User: The target is a DUF6504 domain-containing protein from Eubacteriales.

Target sequence: MSKLIDKPIKVQVSGTLNASIPNPVAFRYRDSTFAIRVVEEWKDTGEWWNDEAEKIFYRVAAASPPDDDGRAGARLFEIYQDTRTKRWYLYKAYD

Starting nanobody, numbered sequentially: EVQLVESGGGLVQAGGSLRLSCVASGITIRNSQMAWYRQPPGNERDWVATIAGGVGVYADSVKGRFTVSRDNAKNTLYLQMNSLEPEDTATYYCWDFDYEIWGQGTLVTVSS

Co-folded model of the target and the binder:
């Protein structure tokens, strides 16, 4: 199951602070922070004829503290960056 | 009033270990998204490790050698650095992502 959220978030990226292609490694949503690993990325070109900016989507796995070994990516999320504004959004959360 | 202060840097031979500390004041780091960055001589500040949700994530160049951790009682972030290489020579900075503040840095020099 997934829940559509589409709310702004703060995302930390790897590399130098001025890197042109982001690789997200953590984000904060409300009272929680998540260390994440990108499992998939894709672009959404948007409605360019209507001046809508391209977005880069990432499906990410959030690790949880192990109490059951081998449970990979206890939570999945989709986050995206608007490539014009460079702002990040939490798009979906999976159960 | 909010301040991060790094310590624990120094001169170490290749293969050695160091533990860096970052003491926070004016904020509580219990739930903070925090990171270590490093700036090699003449280069940009580059990401090393992040701790979020009690889990550490690492740059490929340090994975398996460095461990980030947090002691909430001491309001202190740590970076344990093992199997140090000359390329690890840099000034290491603590960063709090939520407050967007840097420490002043601590110099690590790894000699061959």
């Amino acid at each position: 199951m997934s829940k559509l959220i589409d709310k702004p978030i703060k995302v930390q990226v790897s590399g130098t602070l001025n890197a042109s292609i982001p690789n997200p490694v953590a984000f904060r949503y409300r009272d929680s922070t998540f260390a994440i690993r990108v499992v998939e990325e894709w672009k959404d070109t948007g409605e360019w004829w209507n001046d809508e900016a391209e977005k880069i989507f990432y499906r990410v796995a959030a690790a949880s503290p192990p109490d059951d070994d081998g449970r990979a990516g206890a939570r999945l999320f989709e986050i995206y960056q608007d490539t014009r504004t460079k702002r990040w959004y939490l798009y979906k959360a999976y159960d | 009033e909010v301040q991060l202060v790094e310590s624990g840097g120094g001169l170490v031979q290749a293969g050695g270990s160091l533990r860096l500390s970052c003491v926070a004041s004016g904020i509580t780091i219990r739930n903070s998204q925090m990171a270590w960055y490093r700036q090699p001589p003449g280069n940009e500040r580059d990401w090393v490790a992040t701790i979020a949700g009690g889990v550490g994530v690492y740059a490929d160049s340090v994975k398996g050698r460095f461990t980030v951790s947090r002691d909430n009682a001491k309001n202190t972030l740590y970076l344990q650095m093992n199997s140090l290489e000359p390329e690890d020579t840099a000034t290491y900075y603590c960063w709090d992502f939520d407050y967007e503040i840097w420490g002043q840095g601590t110099l690590v020099t790894v000699s061959s």

Model: All structures and binding effects here are computed predictions, not measurements.

User: The first trial is T50E+G53A+W95M. In CDR2, T50 hydrogen-bonds to target Q12 and G53's backbone to target T33; W95 in CDR3 has no steady contact. Does this bind worse than the start?

Model: Yes, it is predicted to be far worse. No reliable pose emerges. A charge beside target Q12 may be costly, but the three changes cannot be separated.

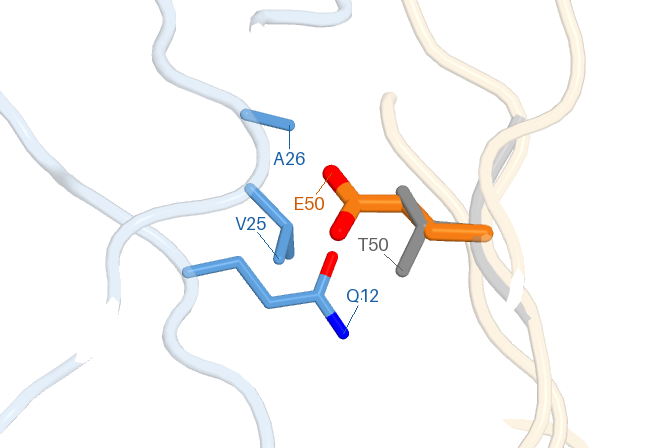
T50E overlaid on the earlier pose near target Q12, V25 and A26, with the old side chain gray, the new orange and target residues blue. The close-ups each come from a single predicted structure, whose polar contacts are dashed; the text counts only contacts that most of the models share.

User: N31Y+G53T+W95S alters G53 and W95 again, plus N31 in CDR1, whose backbone bonds to target R28. Which way does binding move?

Model: Sharply downward in the prediction. The complex is unresolved, and larger residues at binder 31 and 53 might crowd the target.

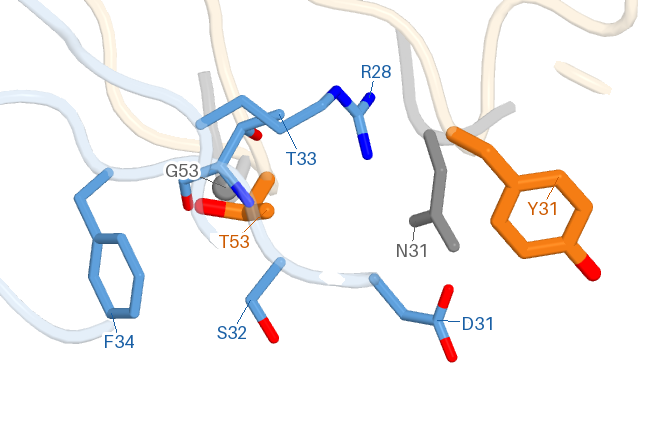
G53T and N31Y overlaid on the earlier pose near target R28, D31 and T33.

User: In Q33D+F97V+D98N, CDR1's Q33 lies against target A26, F27 and T33. In CDR3, F97 covers target K10, V11 and Q12, and D98 forms a salt bridge with target R28. Does affinity improve?

Model: No, predicted affinity drops steeply. There is no dependable pose. Plausibly, aspartate suits that partly nonpolar patch poorly, while neutral asparagine cannot keep the salt bridge.

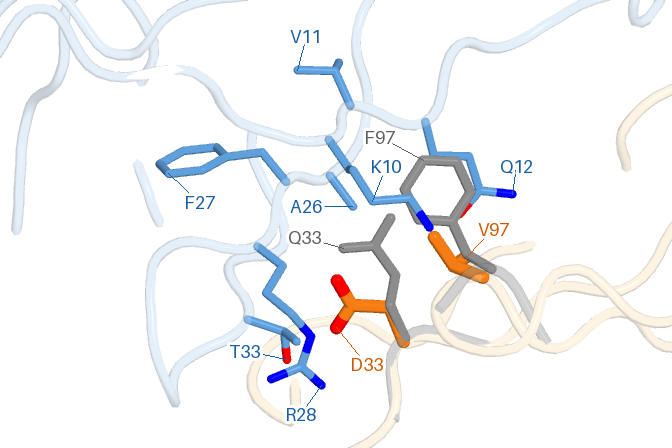
F97V and Q33D overlaid on the earlier pose near target K10, Q12, A26 and F27.

User: T28N changes a CDR1 residue with no steady contact. Does it disrupt association?

Model: No, modelled association is about the same. N28 also stays off the target, which probably explains it. The start remains the working design.

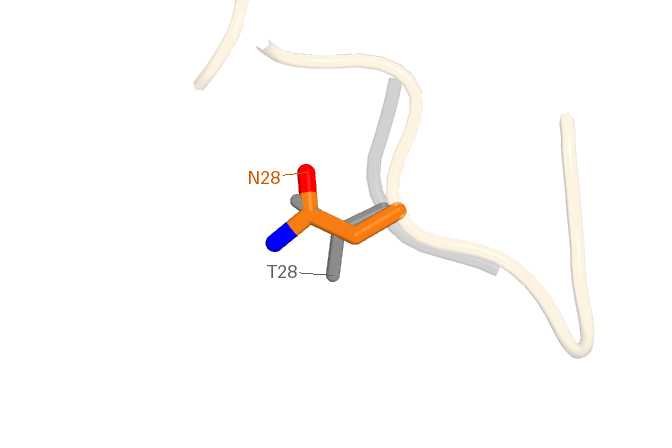
T28N, with no target residue close enough to draw.

User: N31P replaces the residue whose backbone bonds to target R28. Is it worse at binding?

Model: No, it is predicted to be better, and becomes the working design. P31 keeps that bond, binder Q33 now leans on target Q12 and R28, and framework Y37 bonds to target V13's backbone, though some packing by F97 and D98 is lost. Proline may help by stiffening CDR1.

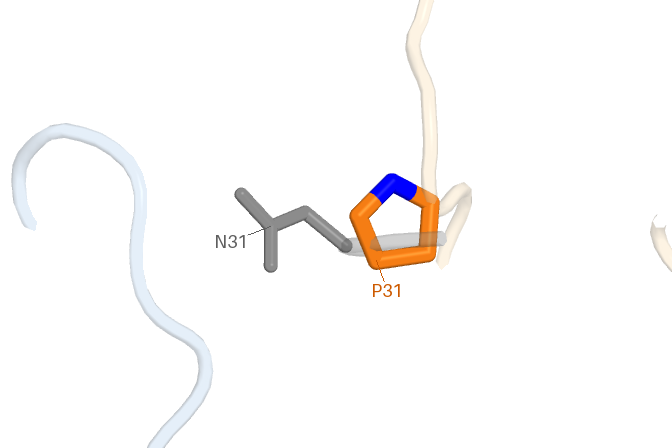
N31P, with the old binder overlaid on the new pose and no target residue close enough to draw.

User: Take T28N+D98E+Y99R. Binder D98 pairs with target R28, while T28 and CDR3's Y99 have no steady contact. Which direction does binding take?

Model: Downward: computed binding deteriorates greatly. No convincing pose forms. T28N was neutral alone, so suspicion falls on the CDR3 changes.

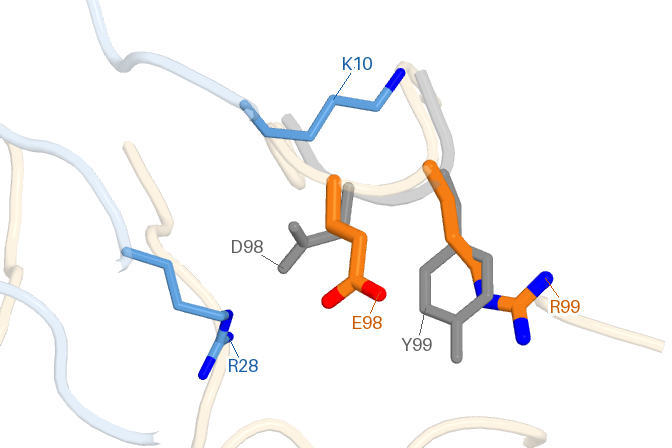
D98E and Y99R overlaid on the earlier pose near target K10 and R28.

User: Does D98E alone, lengthening the partner of target R28, improve affinity?

Model: No, predicted affinity drops. The binder adopts a different pose, where E98 only grazes target R37. The charge is unchanged, so side-chain length seems to matter in this design.

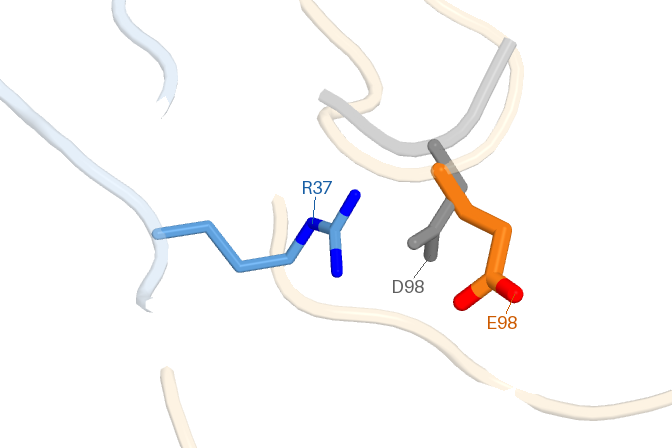
D98E near target R37, with the old binder overlaid on the new pose.

User: Q33I+D98E pairs that change with replacing Q33, which now bonds to target Q12 and K10's backbone and rests on R28. Is association disrupted?

Model: No, it is predicted to be about level, so the working design stays. I33 packs against target A26, F27 and T33, and E98 bridges to target R28. Since D98E alone hurt, isoleucine appears to compensate, perhaps by anchoring the binder on that strand surface.

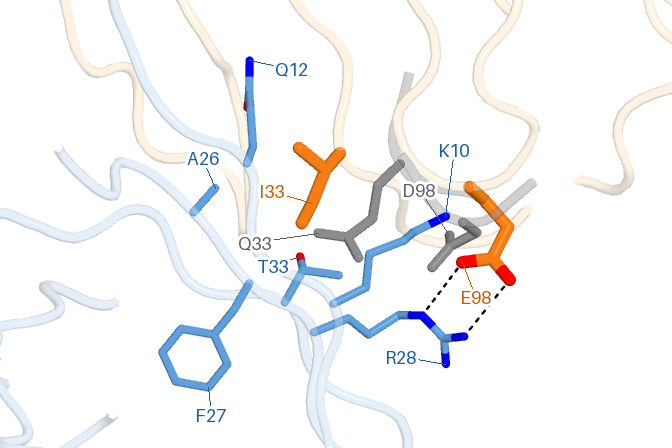
Q33I and D98E near target K10, A26, F27, R28 and T33.

User: P31N+Q33L+D98E changes those same two residues and P31, whose backbone holds target R28. Is binding worse?

Model: Yes, far worse in the model. No pose is trustworthy. Leucine branches farther from the backbone than isoleucine and may fit less well, but the proline is gone too.

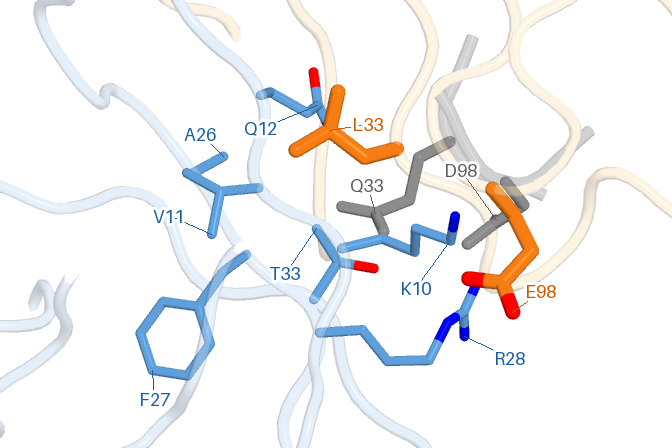
Q33L and D98E overlaid on the earlier pose near target A26, F27 and R28.

User: In T28N+Q33I+G53S, binder T28 is off the interface, Q33 engages target K10, Q12 and R28, and G53 bonds backbone to backbone with target T33. Which way does binding go?

Model: Upward: predicted binding improves, and this becomes the working design. I33 sits on target A26, F27 and T33, S53 bonds to target T33's side chain and backbone, and N28 stays clear. Nonpolar packing and these bonds probably help, though no change is isolated.

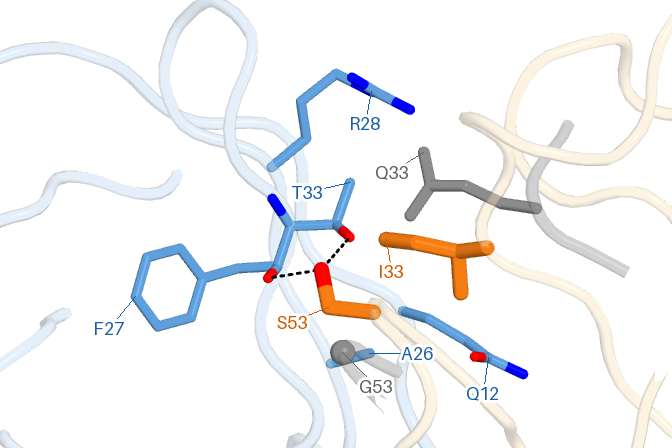
Q33I and G53S near target A26, F27 and T33, with the old binder overlaid on the new pose.

User: Next is S53N+V57A+F97R. S53 bonds to target T33, CDR2's V57 touches target V25 and A35, and F97 covers target K10 to Q12. Does affinity improve?

Model: No, computed affinity falls a long way. The pose becomes uncertain. Arginine could repel target K10, and alanine offers less nonpolar surface than valine.

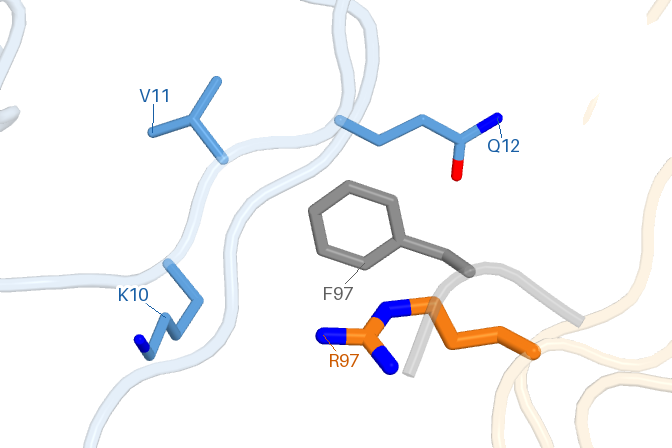
F97R near target K10, V11 and Q12.

User: In I33Q+S53G+D98E, I33 packs on target A26, F27 and T33, S53 bonds to target T33, and D98 holds target K10 and R28. Does this disrupt association?

Model: Yes, severely, according to the prediction. The binder shifts: Q33 moves to target I36 and R37, G53 loses contact, and E98 merely brushes target R37. This resembles D98E alone, again suggesting that glutamate fares badly without I33.

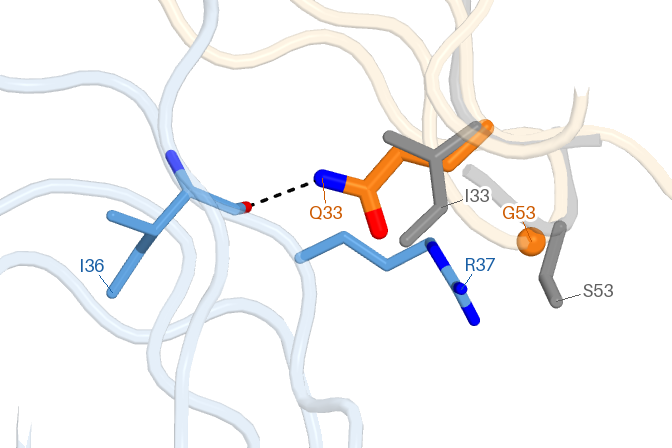
I33Q and S53G near target I36 and R37, with the old binder overlaid on the new pose.

User: With P31Q+T50V+F97V, P31's backbone bonds to target R28, T50 bonds to target Q12, and F97 spans target K10 to Q12. Is the variant worse?

Model: No, predicted binding is comparable, and the working design stays. Q31 keeps the backbone bond, V50 packs against target Q12, V25 and A26, and V97 covers the same stretch as phenylalanine. Apparently neither the hydroxyl at 50 nor the ring at 97 is essential.

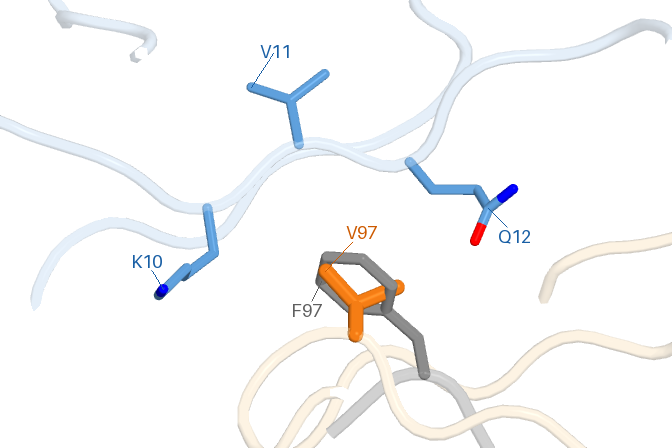
F97V near target K10, V11 and Q12.

User: Consider P31N+S53G+Y99R. P31's backbone bonds to target R28, S53 bonds to target T33, and Y99 has no steady contact. How does binding move?

Model: Upward in the prediction, making this the working design. N31 keeps the bond to target R28 and adds one to target D31's backbone, G53 holds target T33 through its backbone, and I33 reaches target R28. R99 makes no steady contact. N31's extra bond may contribute; evidently neither proline nor serine is required in this setting.

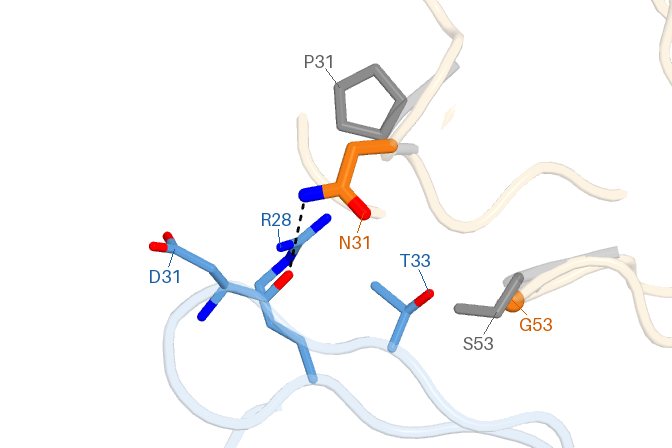
S53G and P31N near target R28, D31 and T33.

User: In I33L+T50I, I33 rests on target A26, F27, R28 and T33, and T50 bonds to target Q12. Does affinity improve?

Model: No, expected affinity plunges. No credible pose remains. Both leucine variants at binder 33 fare badly, hinting that shape matters beyond greasiness, though I50 could also be too bulky.

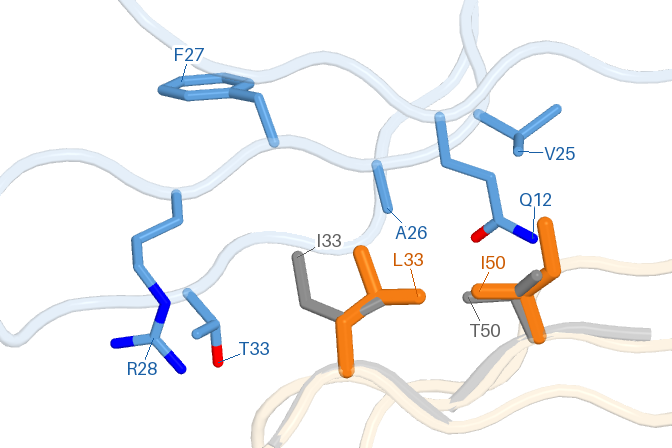
I33L and T50I overlaid on the earlier pose near target Q12, A26 and F27.

User: For A52S+G54E+D98N, CDR2's A52 touches target T33, F34 and A35, G54 skims target P65, and D98 holds target K10 and R28. Is association disrupted?

Model: Yes, heavily in the model. The binder finds no reliable placement. Likely costs are the lost charge opposite target R28 and a hydroxyl on a mostly nonpolar patch.

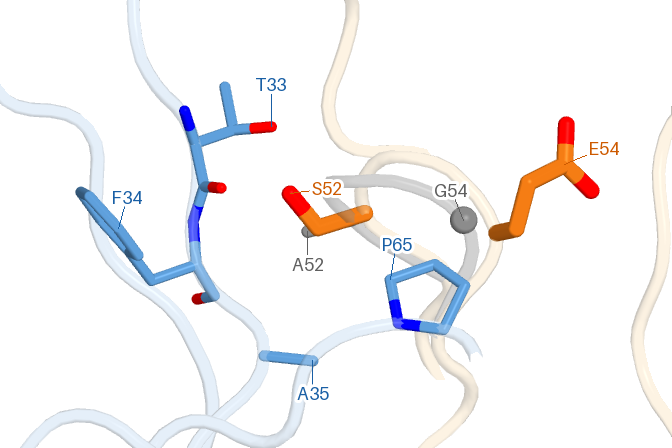
A52S and G54E overlaid on the earlier pose near target T33, F34, A35 and P65.

User: In S32G+G53A+F97Q, CDR1's S32 grazes target R28, G53's backbone bonds to target T33, and F97 covers target K10 to Q12. Is binding worse?

Model: Yes, it is predicted to be far worse. G32 hardly contacts the target and A53 keeps its bond. Q97 bonds to target V11's backbone but packs only on target Q12. Lost nonpolar cover may be responsible, as may a floppier CDR1.

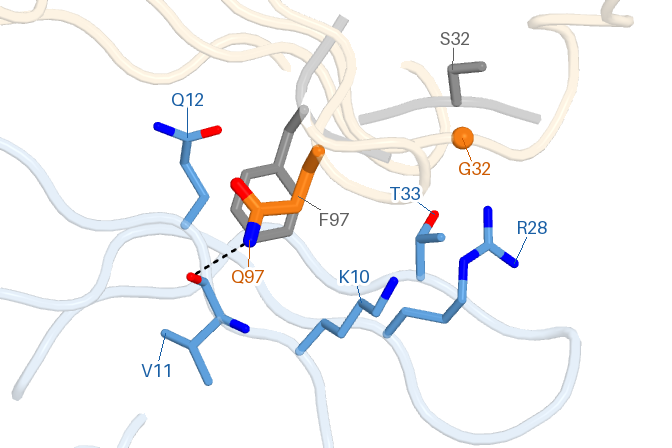
F97Q and S32G near target K10, V11, Q12, R28 and T33.

User: In A52V+F97L, A52 lies on target T33 to A35, and F97 on target K10 to Q12. Which direction does binding take?

Model: Upward: predicted binding improves, and both changes are kept. V52 additionally reaches target A26, while L97 preserves the old packing. Framework R45 and D46 gain bonds to target L17 and T16, although T50 and G53 lose theirs. A snugger nonpolar fit probably helps, but the credit cannot be divided.

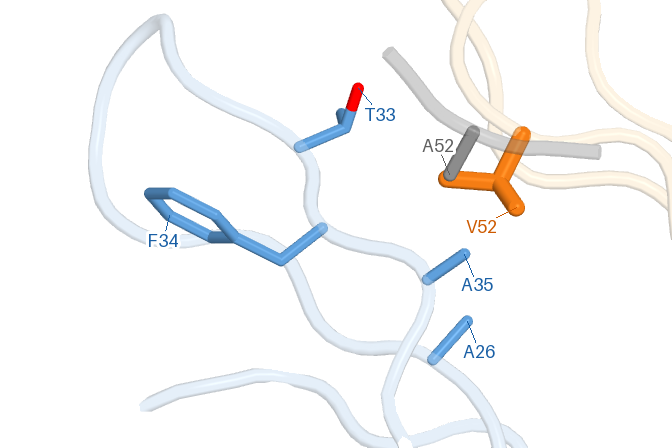
A52V near target A26, T33, F34 and A35.

User: Which design is best overall?

Model: That one, carrying T28N+Q33I+A52V+F97L+Y99R relative to the start. It is predicted to bind far better than the starting nanobody, with a confidently modelled interface.

Final sequence: EVQLVESGGGLVQAGGSLRLSCVASGINIRNSIMAWYRQPPGNERDWVATIVGGVGVYADSVKGRFTVSRDNAKNTLYLQMNSLEPEDTATYYCWDLDREIWGQGTLVTVSS

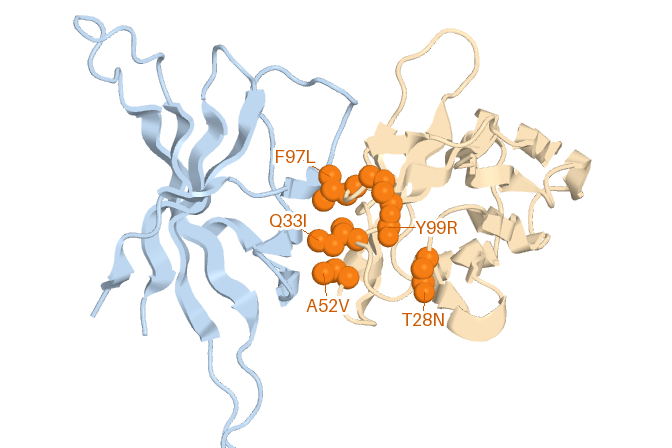
The final complex, with the target pale blue, the binder pale orange and side chains differing from the start as orange spheres.

User: What does this target want from a binder?

Model: The predictions favor nonpolar side chains on its strands: isoleucine at binder 33 against target A26, F27, R28 and T33, valine at 52 against target A26 and T33 to A35, and leucine at 97 over target K10 to Q12, where phenylalanine and valine also fit.

They favor acids opposite the basic residues, with binder D98 pairing with target R28 and the unvaried E100 with target K10. Binder 31 bonds to target R28 through its backbone and accepts asparagine, proline or glutamine. Small residues suit 50 (threonine or valine) and 53 (glycine or serine). Framework Y37, E44 to W47 and W102, also unvaried, grip the target's S14 to L17 loop, while Y37 and CDR3's W95 bond to target Q12.

The predictions disfavor glutamate at 98 without I33. Also best avoided, though seen only in combinations, are asparagine at 98, aspartate or leucine at 33, glutamate or isoleucine at 50, polar or charged residues at 97, and replacing W95.